# Side-chain substitutions in a minibinder against a Fusobacterium acetyltransferase

The starting design is a helical minibinder of 63 residues that rests two helices and its C-terminal loop against a GNAT family N-acetyltransferase from Fusobacterium. All structures and outcomes described here are computational predictions, with no experimental confirmation.

Target sequence: MIRFENILKSTLKEQKEIREWRNDPKVRKFMYNSEIINEEQHLKWIDSLKKSENIDVFFIIYAEQKIGIVSVKKISTKIYNWGIYLNNSLEKGKGIGREIGEKFLKFLFTNYEELEIIEYDVISENLISLNLALGLGMKKYKEEKNLTINNKKMNVTYLKITKQDWRKYEKNKNNS

Starting binder sequence: SRVRRILDELSSQALFRSVLVAHPEVAAALEGWDEEYPGASEEELREAVQNRLIQQRGKDYAN

Predicted structure:
């Protein structure tokens, strides 16, 4: 039901749709850059992904619809950072965000044998994203206060999950 | 240097570490700030370094 497709394998038209999703006020509000992304910036970003060995970005496909983006940055062979945002194509409150996160963290730990830790950083007031990470078993280890983000003083919460923590999470879920 | 110490401290946190790994040229440019701003306090320099790294992080707008 849920699958991931690298955006670089999609059409230019499909890649351009990402900019519309990213520019939605609900999505960009809690990005580290909340300004509108223009077409030139977007195309430069796509081009940078083609040249990158450390960043992969995937469409989230649910019931054959593209509903958002997950991304991963390889910090080292043992540590990856991930990100997620959803477009507004689905009614929220269906628990879909947690299902997506579970499948993506499983994909990462399954396909990268040396991976030990997945990290996440989020503006602390982004309660939906913060609670998603906590619900996946990620553990807060620091909050950085009073950072200047989008010309405002905001806090950032740092979370991580080890491979061992993930295995415990899957076990407690009863292998459903 | 003060800037190197600040960068080492910040690299323990995912937000800043991801920028420093992806953009080593940013770290190199920041190391010159210690000499460019000798009258700045360490706190002022830390805030300026943080702000520059956050700006760079925002250019990686997939997250």
């Amino acid at each position: 039901m849920i699958r991931f497709e690298n955006i670089l394998k999609s059409t230019l038209k499909e890649q351009k749709e990402i900019r519309e999703w990213r520019n939605d006020p609900k999505v960009r509000k809690f990005m580290y850059n909340s300004e509108i992304i223009n077409e030139e910036q977007h195309l430069k970003w796509i081009d940078s992904l083609k040249k990158s060995e450390n960043i992969d970005v995937f469409f989230i496909i649910y019931a054959e619809q593209k509903i958002g983006i997950v991304s991963v940055k390889k910090i080292s062979t043992k540590i990856y950072n991930w990100g997620i945002y959803l477009n507004n194509s689905l009614e929220k409150g269906k628990g879909i965000g947690r299902e997506i996160g579970e499948k993506f963290l499983k994909f990462l730990f399954t396909n990268y044998e040396e991976l030990e830790i997945i990290e996440y950083d989020v503006i602390s007031e982004n309660l939906i994203s913060l609670n998603l990470a906590l619900g996946l078993g990620m553990k807060k280890y620091k909050e950085e206060k009073n950072l200047t983000i989008n010309n405002k003083k905001m806090n950032v919460t740092y979370l991580k999950i080890t491979k061992q923590d993930w295995r415990k999470y899957e076990k407690n879920k009863n292998n459903s | 240097s003060r800037v190197r110490r600040i960068l080492d401290e910040l690299s323990s946190q995912a937000l800043f570490r991801s920028v420093l790994v992806a953009h080593p040229e940013v770290a190199a440019a920041l190391e010159g700030w210690d000499e460019e701003y000798p009258g700045a306090s360490e706190e002022e320099l830390r805030e300026a370094v943080q702000n520059r790294l956050i700006q760079q992080r925002g250019k990686d707008y997939a997250n």

Binder residues 13 to 21, mostly in the second helix, lie along a largely β-stranded surface that includes target I75, E119, L147 and Y158. From the fourth helix, binder I54 meets target L147 and I149, and binder E47 forms a salt bridge with target K153. The C-terminal loop reaches a separate patch around target W45. Each candidate is compared with the baseline, the best design up to that point, and all substitutions are in the binder.

## 1. L15I

Binder L15, in the second helix, lies against target Y32 and Y158. The L15I variant should bind less tightly than the baseline, here the starting design, and is set aside. Its placement on the target is too uncertain to assign contacts. Isoleucine branches next to the backbone and may fit the two rings less well, although this remains conjecture.

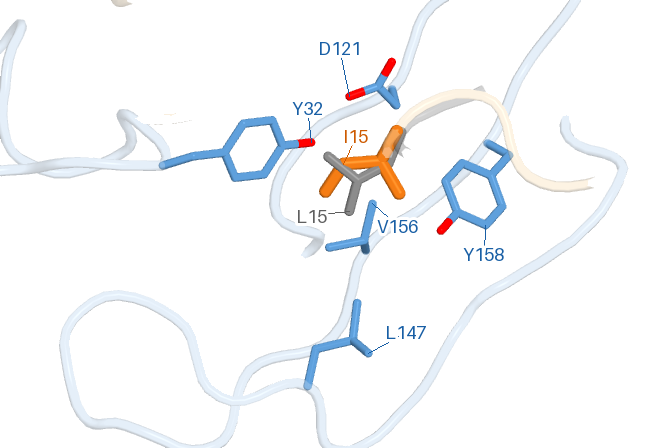
L15I near target Y32, L147 and Y158, with the old side chain in gray, the new one in orange and target residues in blue. In every panel, a dashed line is a polar contact in that particular model; the discussion ignores those that don't recur across predictions.

## 2. Y61F

In the C-terminal loop, binder Y61 touches target R22, I37 and W45 and hydrogen-bonds to target H42. The binder with Y61F is predicted to bind more avidly and becomes the baseline. The ring keeps target I37 and W45 and adds Q41, while the backbone hydrogen-bonds to target R22. The bond to H42 is evidently dispensable, and the gain may reflect how the loop settles more than the loss of the hydroxyl itself.

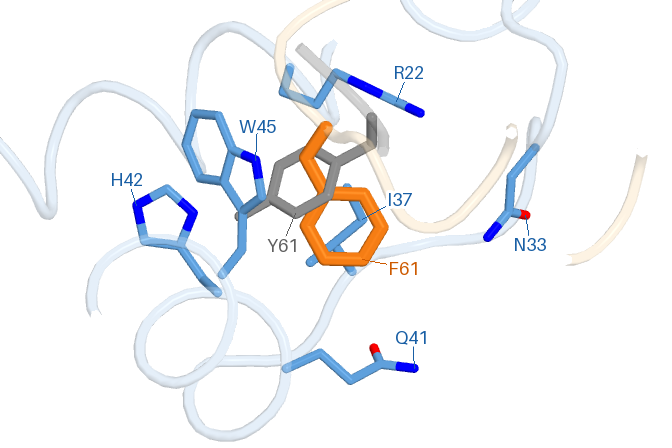
Y61F among target R22, I37, Q41, H42 and W45.

## 3. V21G

Consider V21G, which removes a second-helix side chain resting on target I75. It tends to worsen predicted binding and is not kept. Glycine makes no lasting contact, the salt bridge to target K153 disappears, and binder F61 leaves target I37 and Q41 for K73. Losing a hydrophobic contact while making the helix more flexible plausibly unsettles the whole pose.

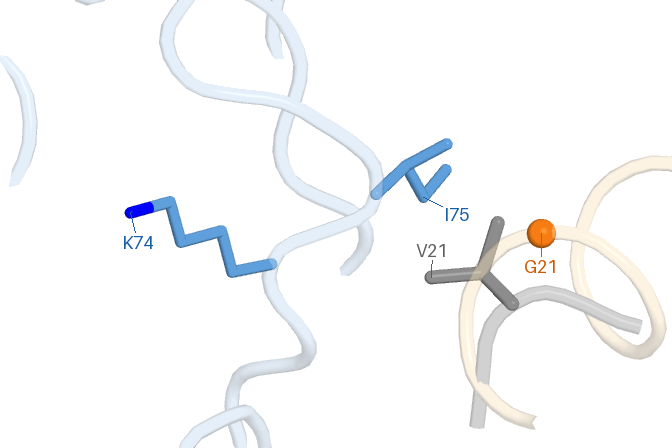
V21G beside target K74 and I75.

## 4. S18H

Binder S18, also in the second helix, only grazes target K73 and I75. The S18H variant should bind less tightly, so serine stays. Histidine makes fuller contact with both residues, which leaves the decline unexplained by contacts alone; the ring may be too bulky for this spot.

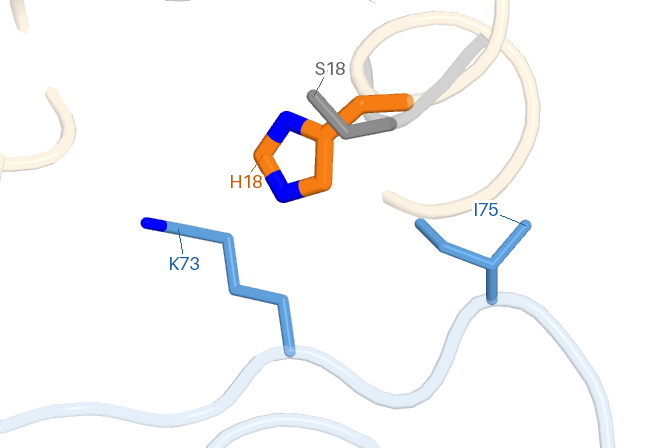
S18H beside target K73 and I75.

## 5. A22H and N63Q

Binder A22, in the second helix, has no persistent partner, and the terminal N63 brushes target M31, S71, W82, G83 and Y85. With A22H and N63Q together, the binder is expected to bind more avidly, and both enter the baseline.

Binder H22 lies against target I55 and K73 and hydrogen-bonds to the backbone of target K74, whereas Q63 only skims target M31 and Y32. Binder A14 also gains contact with target D121 and a backbone hydrogen bond to target Y141. Histidine's reach and polar ring make it the likelier contributor, but this candidate cannot separate the two substitutions.

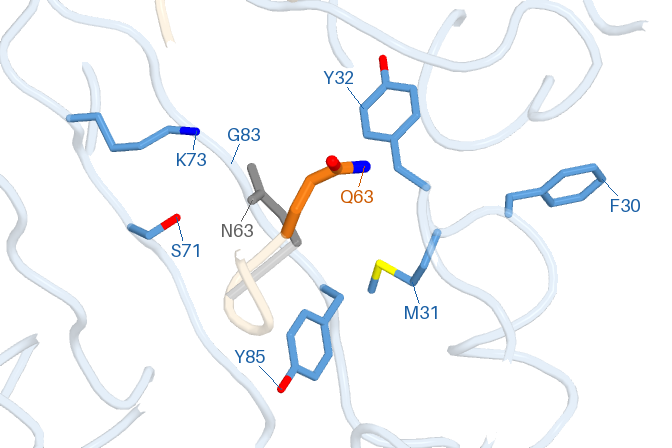
N63Q near target M31, Y32, S71, G83 and Y85.

## 6. S18H

S18H is now applied to the new baseline, where serine still makes only slight contact with target K73 and I75. It tends to worsen predicted binding and is dropped. The histidine rests on target K73, while binder H22 loses that contact and binder A14 loses its bond to target Y141. The histidines may compete for space, though the earlier decline without H22 suggests that the ring suits position 18 poorly in any case.

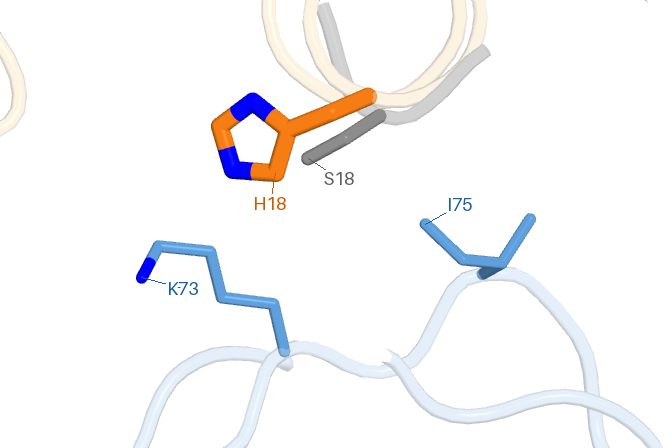
S18H next to target K73 and I75.

## 7. L15A and V21I

This candidate shortens binder L15, which contacts target Y32 and Y158, and enlarges binder V21, which contacts target I75. The double variant should bind far less tightly, and neither substitution is kept.

Binder I21 still meets target I75, but A15 trades target Y32 for D121, and the hydrogen bonds from binder Q13 to target Y158 and binder A14 to target Y141 vanish. Removing leucine's bulk from the two tyrosines is a plausible cause, although V21I may share responsibility.

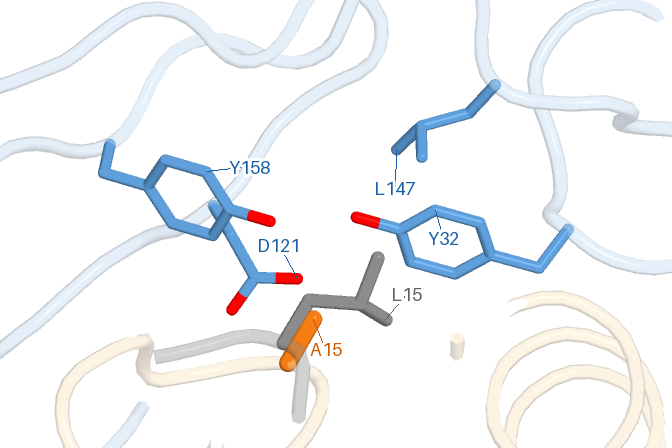
L15A near target Y32, D121, L147 and Y158.

## 8. F61Y

F61Y restores the hydroxyl to the loop ring that lies against target I37, Q41 and W45. This binder is predicted to bind about as avidly as the baseline, which retains phenylalanine. Tyrosine keeps the same contacts, including the backbone bond to target R22. The earlier advantage of phenylalanine thus appears to depend on the surrounding sequence.

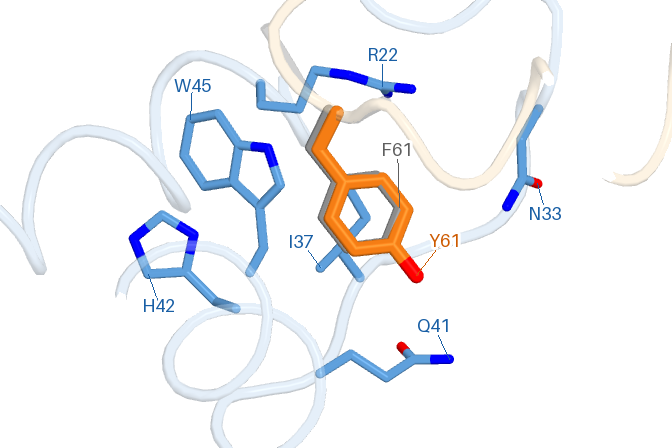
F61Y among target R22, I37, Q41 and W45.

## 9. Q13S

Binder Q13, in the loop before the second helix, touches target K142 and Y158 and hydrogen-bonds to the latter. Q13S tends to improve predicted binding and joins the baseline. Serine stays against target Y158 but hydrogen-bonds to target K142 and E144. Binder S12 also gains a bond to target K142, and binder F16 now reaches target E144. The shorter side chain probably lets this segment settle against the charged pair.

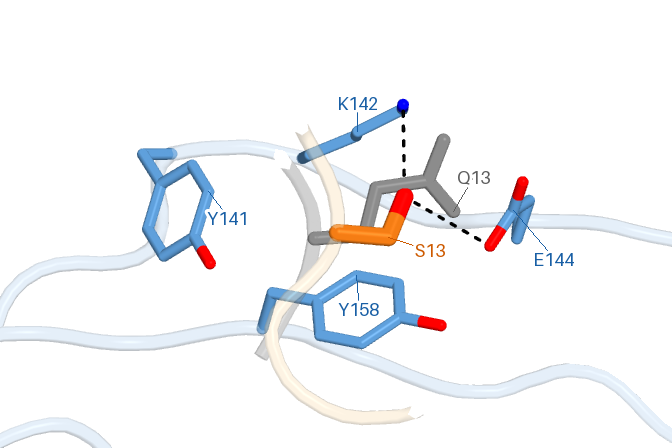
Q13S near target K142, E144 and Y158.

## 10. H22A and F61Y

Here H22A removes the ring that engages target I55, K73 and K74, and F61Y alters the one on target I37, Q41 and W45. The variant should bind less tightly and is discarded. Binder A22 holds no regular contact, Y61 merely grazes target W45, and binder D60 and A62 lose target K73 and V57, respectively. Because F61Y alone was neutral on the previous baseline, the missing histidine is the likelier cause.

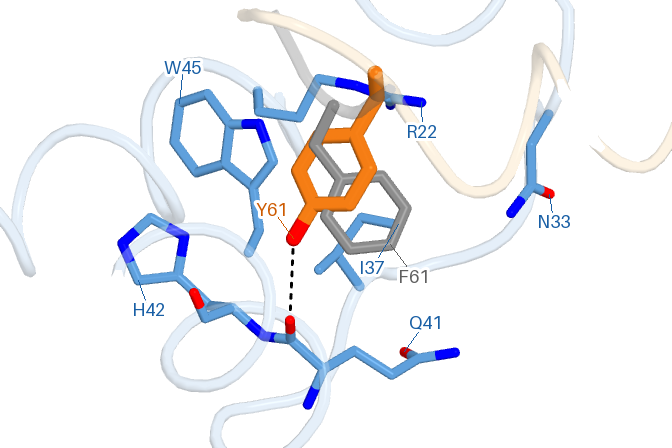
F61Y in the vicinity of target R22, I37, Q41 and W45.

## 11. A14H

Binder A14, early in the second helix, sits against target E119 and Y158, with its backbone bonded to target Y141. The binder with A14H is expected to bind far less avidly, and alanine is retained. Histidine forms hydrogen bonds to target E119, D121, Y141 and the Y120 backbone, while binder S12 loses its bond to target K142. The added contacts do not explain the decline; fitting a large polar ring here may displace the neighboring segment.

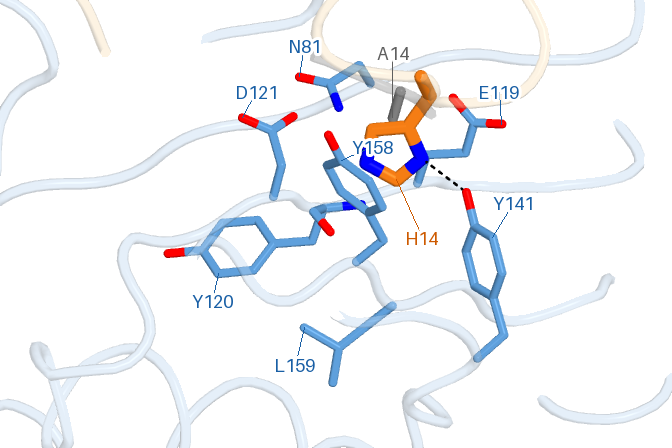
A14H among target E119, Y120, D121, Y141 and Y158.

## 12. F61H

Consider F61H, which places a smaller, polar ring against target I37, Q41 and W45. It tends to leave predicted binding alone and is not adopted. Histidine preserves those contacts and the backbone bond to target R22, and adds target H42. The patch seems to accept a flat ring of either polarity.

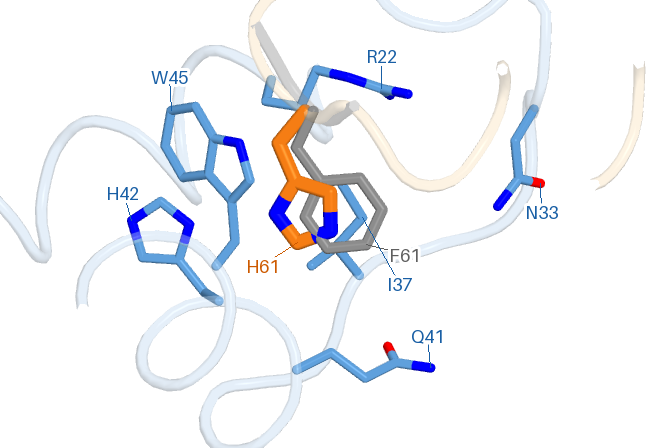
F61H among target R22, I37, Q41, H42 and W45.

## 13. F61Y

F61Y is next tested alone on the baseline carrying S13, where phenylalanine contacts target I37, Q41 and W45. The variant should bind about as well, and the baseline stands. Its contacts are unchanged, supporting the inference that H22A drove the decline in candidate 10.

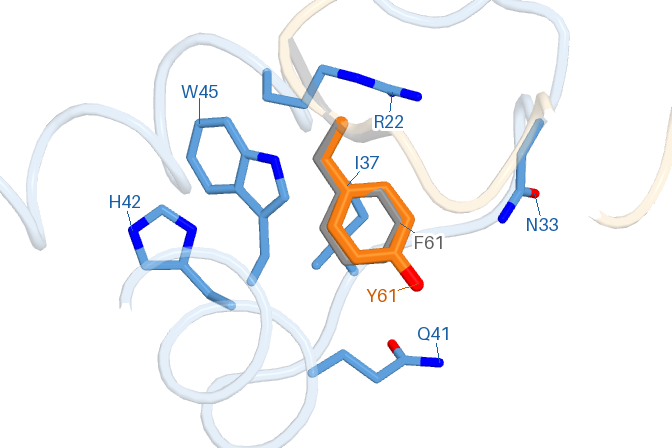
F61Y beside target R22, I37, Q41 and W45.

## 14. S12A

Binder S12, at the end of the first helix, hydrogen-bonds to target K142. With S12A, the binder is predicted to bind about as avidly, and serine remains. Alanine only brushes target Y141 and K142. The lost bond probably matters little, perhaps because binder S13 can engage the same lysine.

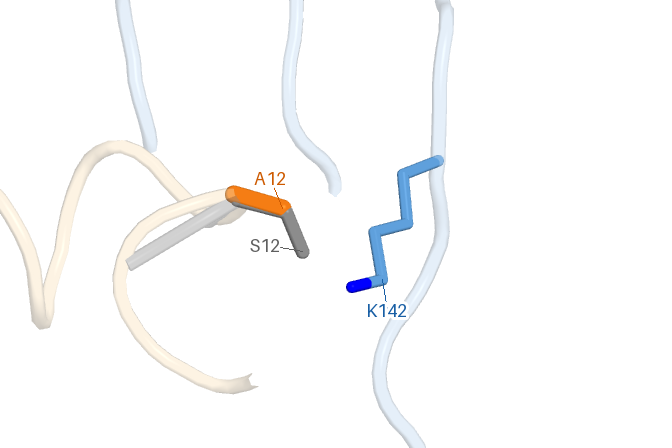
S12A beside target K142.

## 15. A14G

A14G removes the methyl group that touches target E119 and Y158. It tends to leave predicted binding unchanged and is not carried forward. Glycine loses both contacts but keeps the backbone bond to target Y141, suggesting that smallness matters more here than side-chain packing.

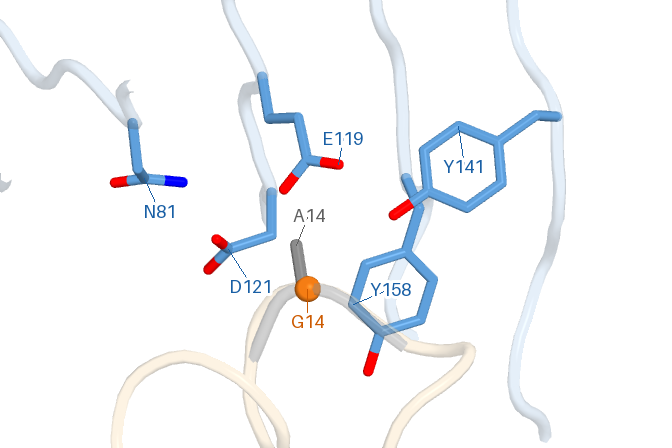
A14G near target E119, Y141 and Y158.

## 16. K59N

Binder K59, in the fourth helix, has only glancing contact with target W45. The K59N variant should bind about as well as the baseline, which keeps lysine. Asparagine is equally peripheral, so the charge appears to contribute little.

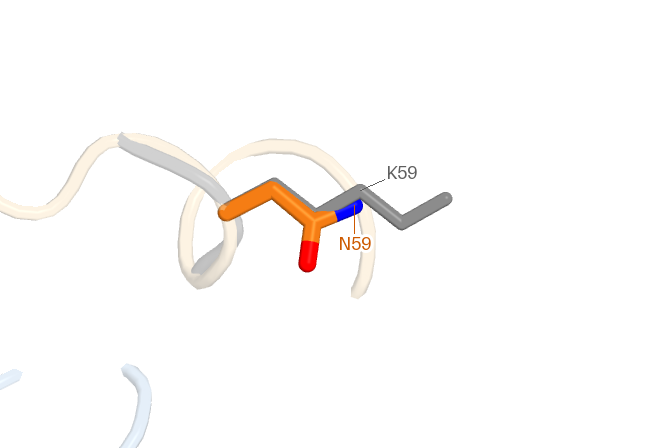
K59N, with no target residue close enough to be drawn.

## 17. F16L

Binder F16, in the second helix, rests on target E144 and L147. The binder with F16L is expected to bind far less avidly and is set aside. Leucine maintains neither contact, binder S13 loses its bond to target K142 while gaining one to Y158, and binder A14 leaves target E119. Hydrophobicity alone seems insufficient: the ring's length and broad face probably anchor this whole segment.

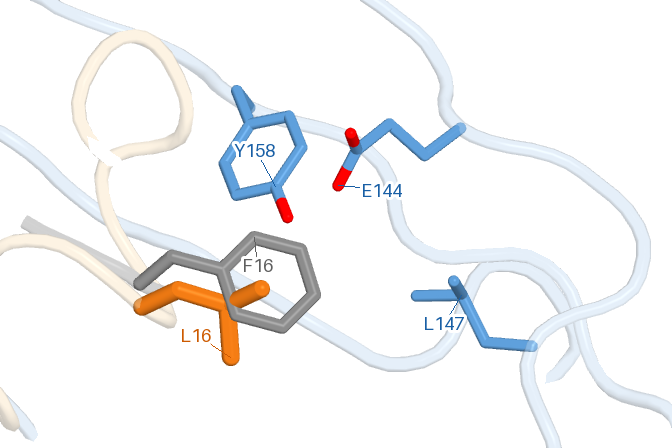
F16L near target E144, L147 and Y158.

## 18. A14E and F61Y

A14E replaces the alanine against target E119 and Y158, while F61Y modifies the ring on target I37, Q41 and W45. Together they tend to worsen predicted binding greatly, and neither is kept.

Binder Y61 preserves the loop's contacts, but E14 puts a negative charge beside target E119, and binder F16 loses target E144. Since F61Y alone is neutral on this baseline, A14E is implicated. Repulsion probably compounds the problem of size suggested by A14H.

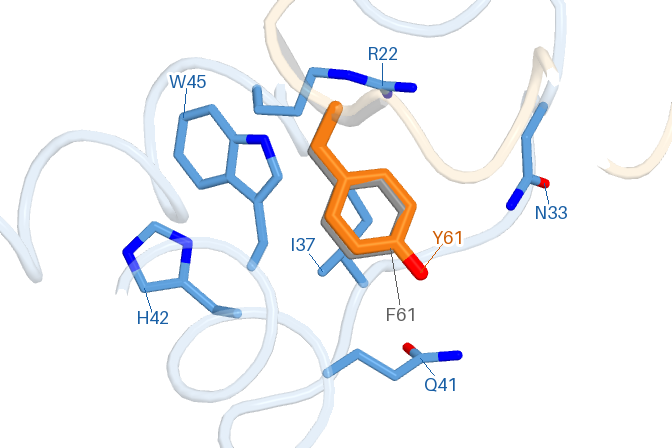
F61Y near target R22, I37, Q41 and W45.

## 19. R57H

Binder R57, in the fourth helix, touches target Y32 and lies near the like charge of target K73. The R57H variant should bind about as well, so arginine stays. Histidine keeps target Y32 and avoids the charge pairing. Binder D60 and Q63 gain hydrogen bonds to target W45 and the Y32 backbone, respectively, while binder A62 loses target V57. These changes may roughly cancel.

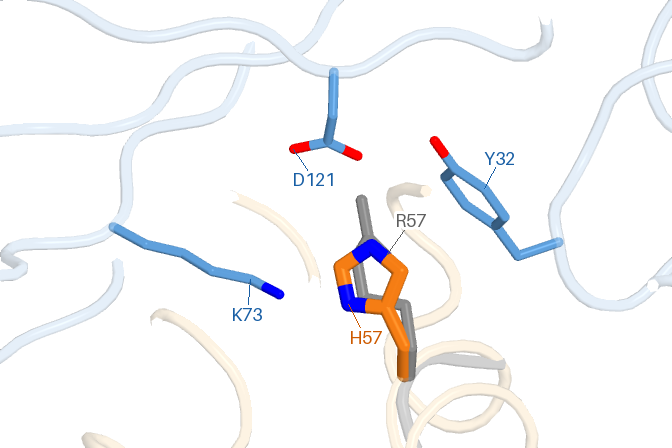
R57H near target Y32, K73 and D121.

## The resulting design and what the target favors

The best design is candidate 9, carrying Q13S, A22H, Y61F and N63Q. It is predicted to bind far better than the starting design, and its interface is modelled with confidence.

Final binder sequence: SRVRRILDELSSSALFRSVLVHHPEVAAALEGWDEEYPGASEEELREAVQNRLIQQRGKDFAQ

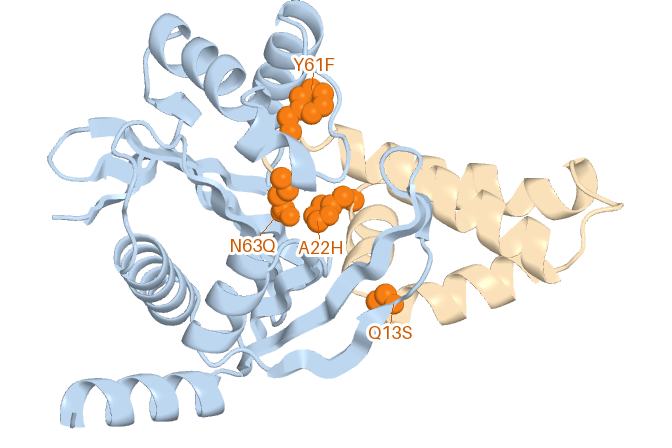
The final complex, with the target in pale blue, the binder in pale orange and side chains that differ from the start as orange spheres.

The predictions favor an interface carried by the binder's second helix. They prefer phenylalanine at 16 against target E144 and L147, leucine at 15 against target Y32 and Y158, and a hydrophobic side chain such as valine at 21 against target I75. Serine at 13 bonds to target K142 and E144, and histidine at 22 appears to secure the helix at target I55, K73 and K74. Position 14 favors alanine or glycine.

In the C-terminal loop, phenylalanine, tyrosine and histidine all suit position 61 against target W45 once the other substitutions are in place. Positions 12, 57 and 59 tolerate the alternatives tried. Binder I54 and the salt bridges from binder R17, E47 and D60 to target E119, K153 and K73, respectively, belong to the final interface but remain untested.

The predictions disfavor bulk or negative charge at 14, isoleucine at 15, leucine at 16, histidine at 18 and glycine at 21. On this surface, additional contacts appear useful only when the side chain fits without disturbing its neighbors.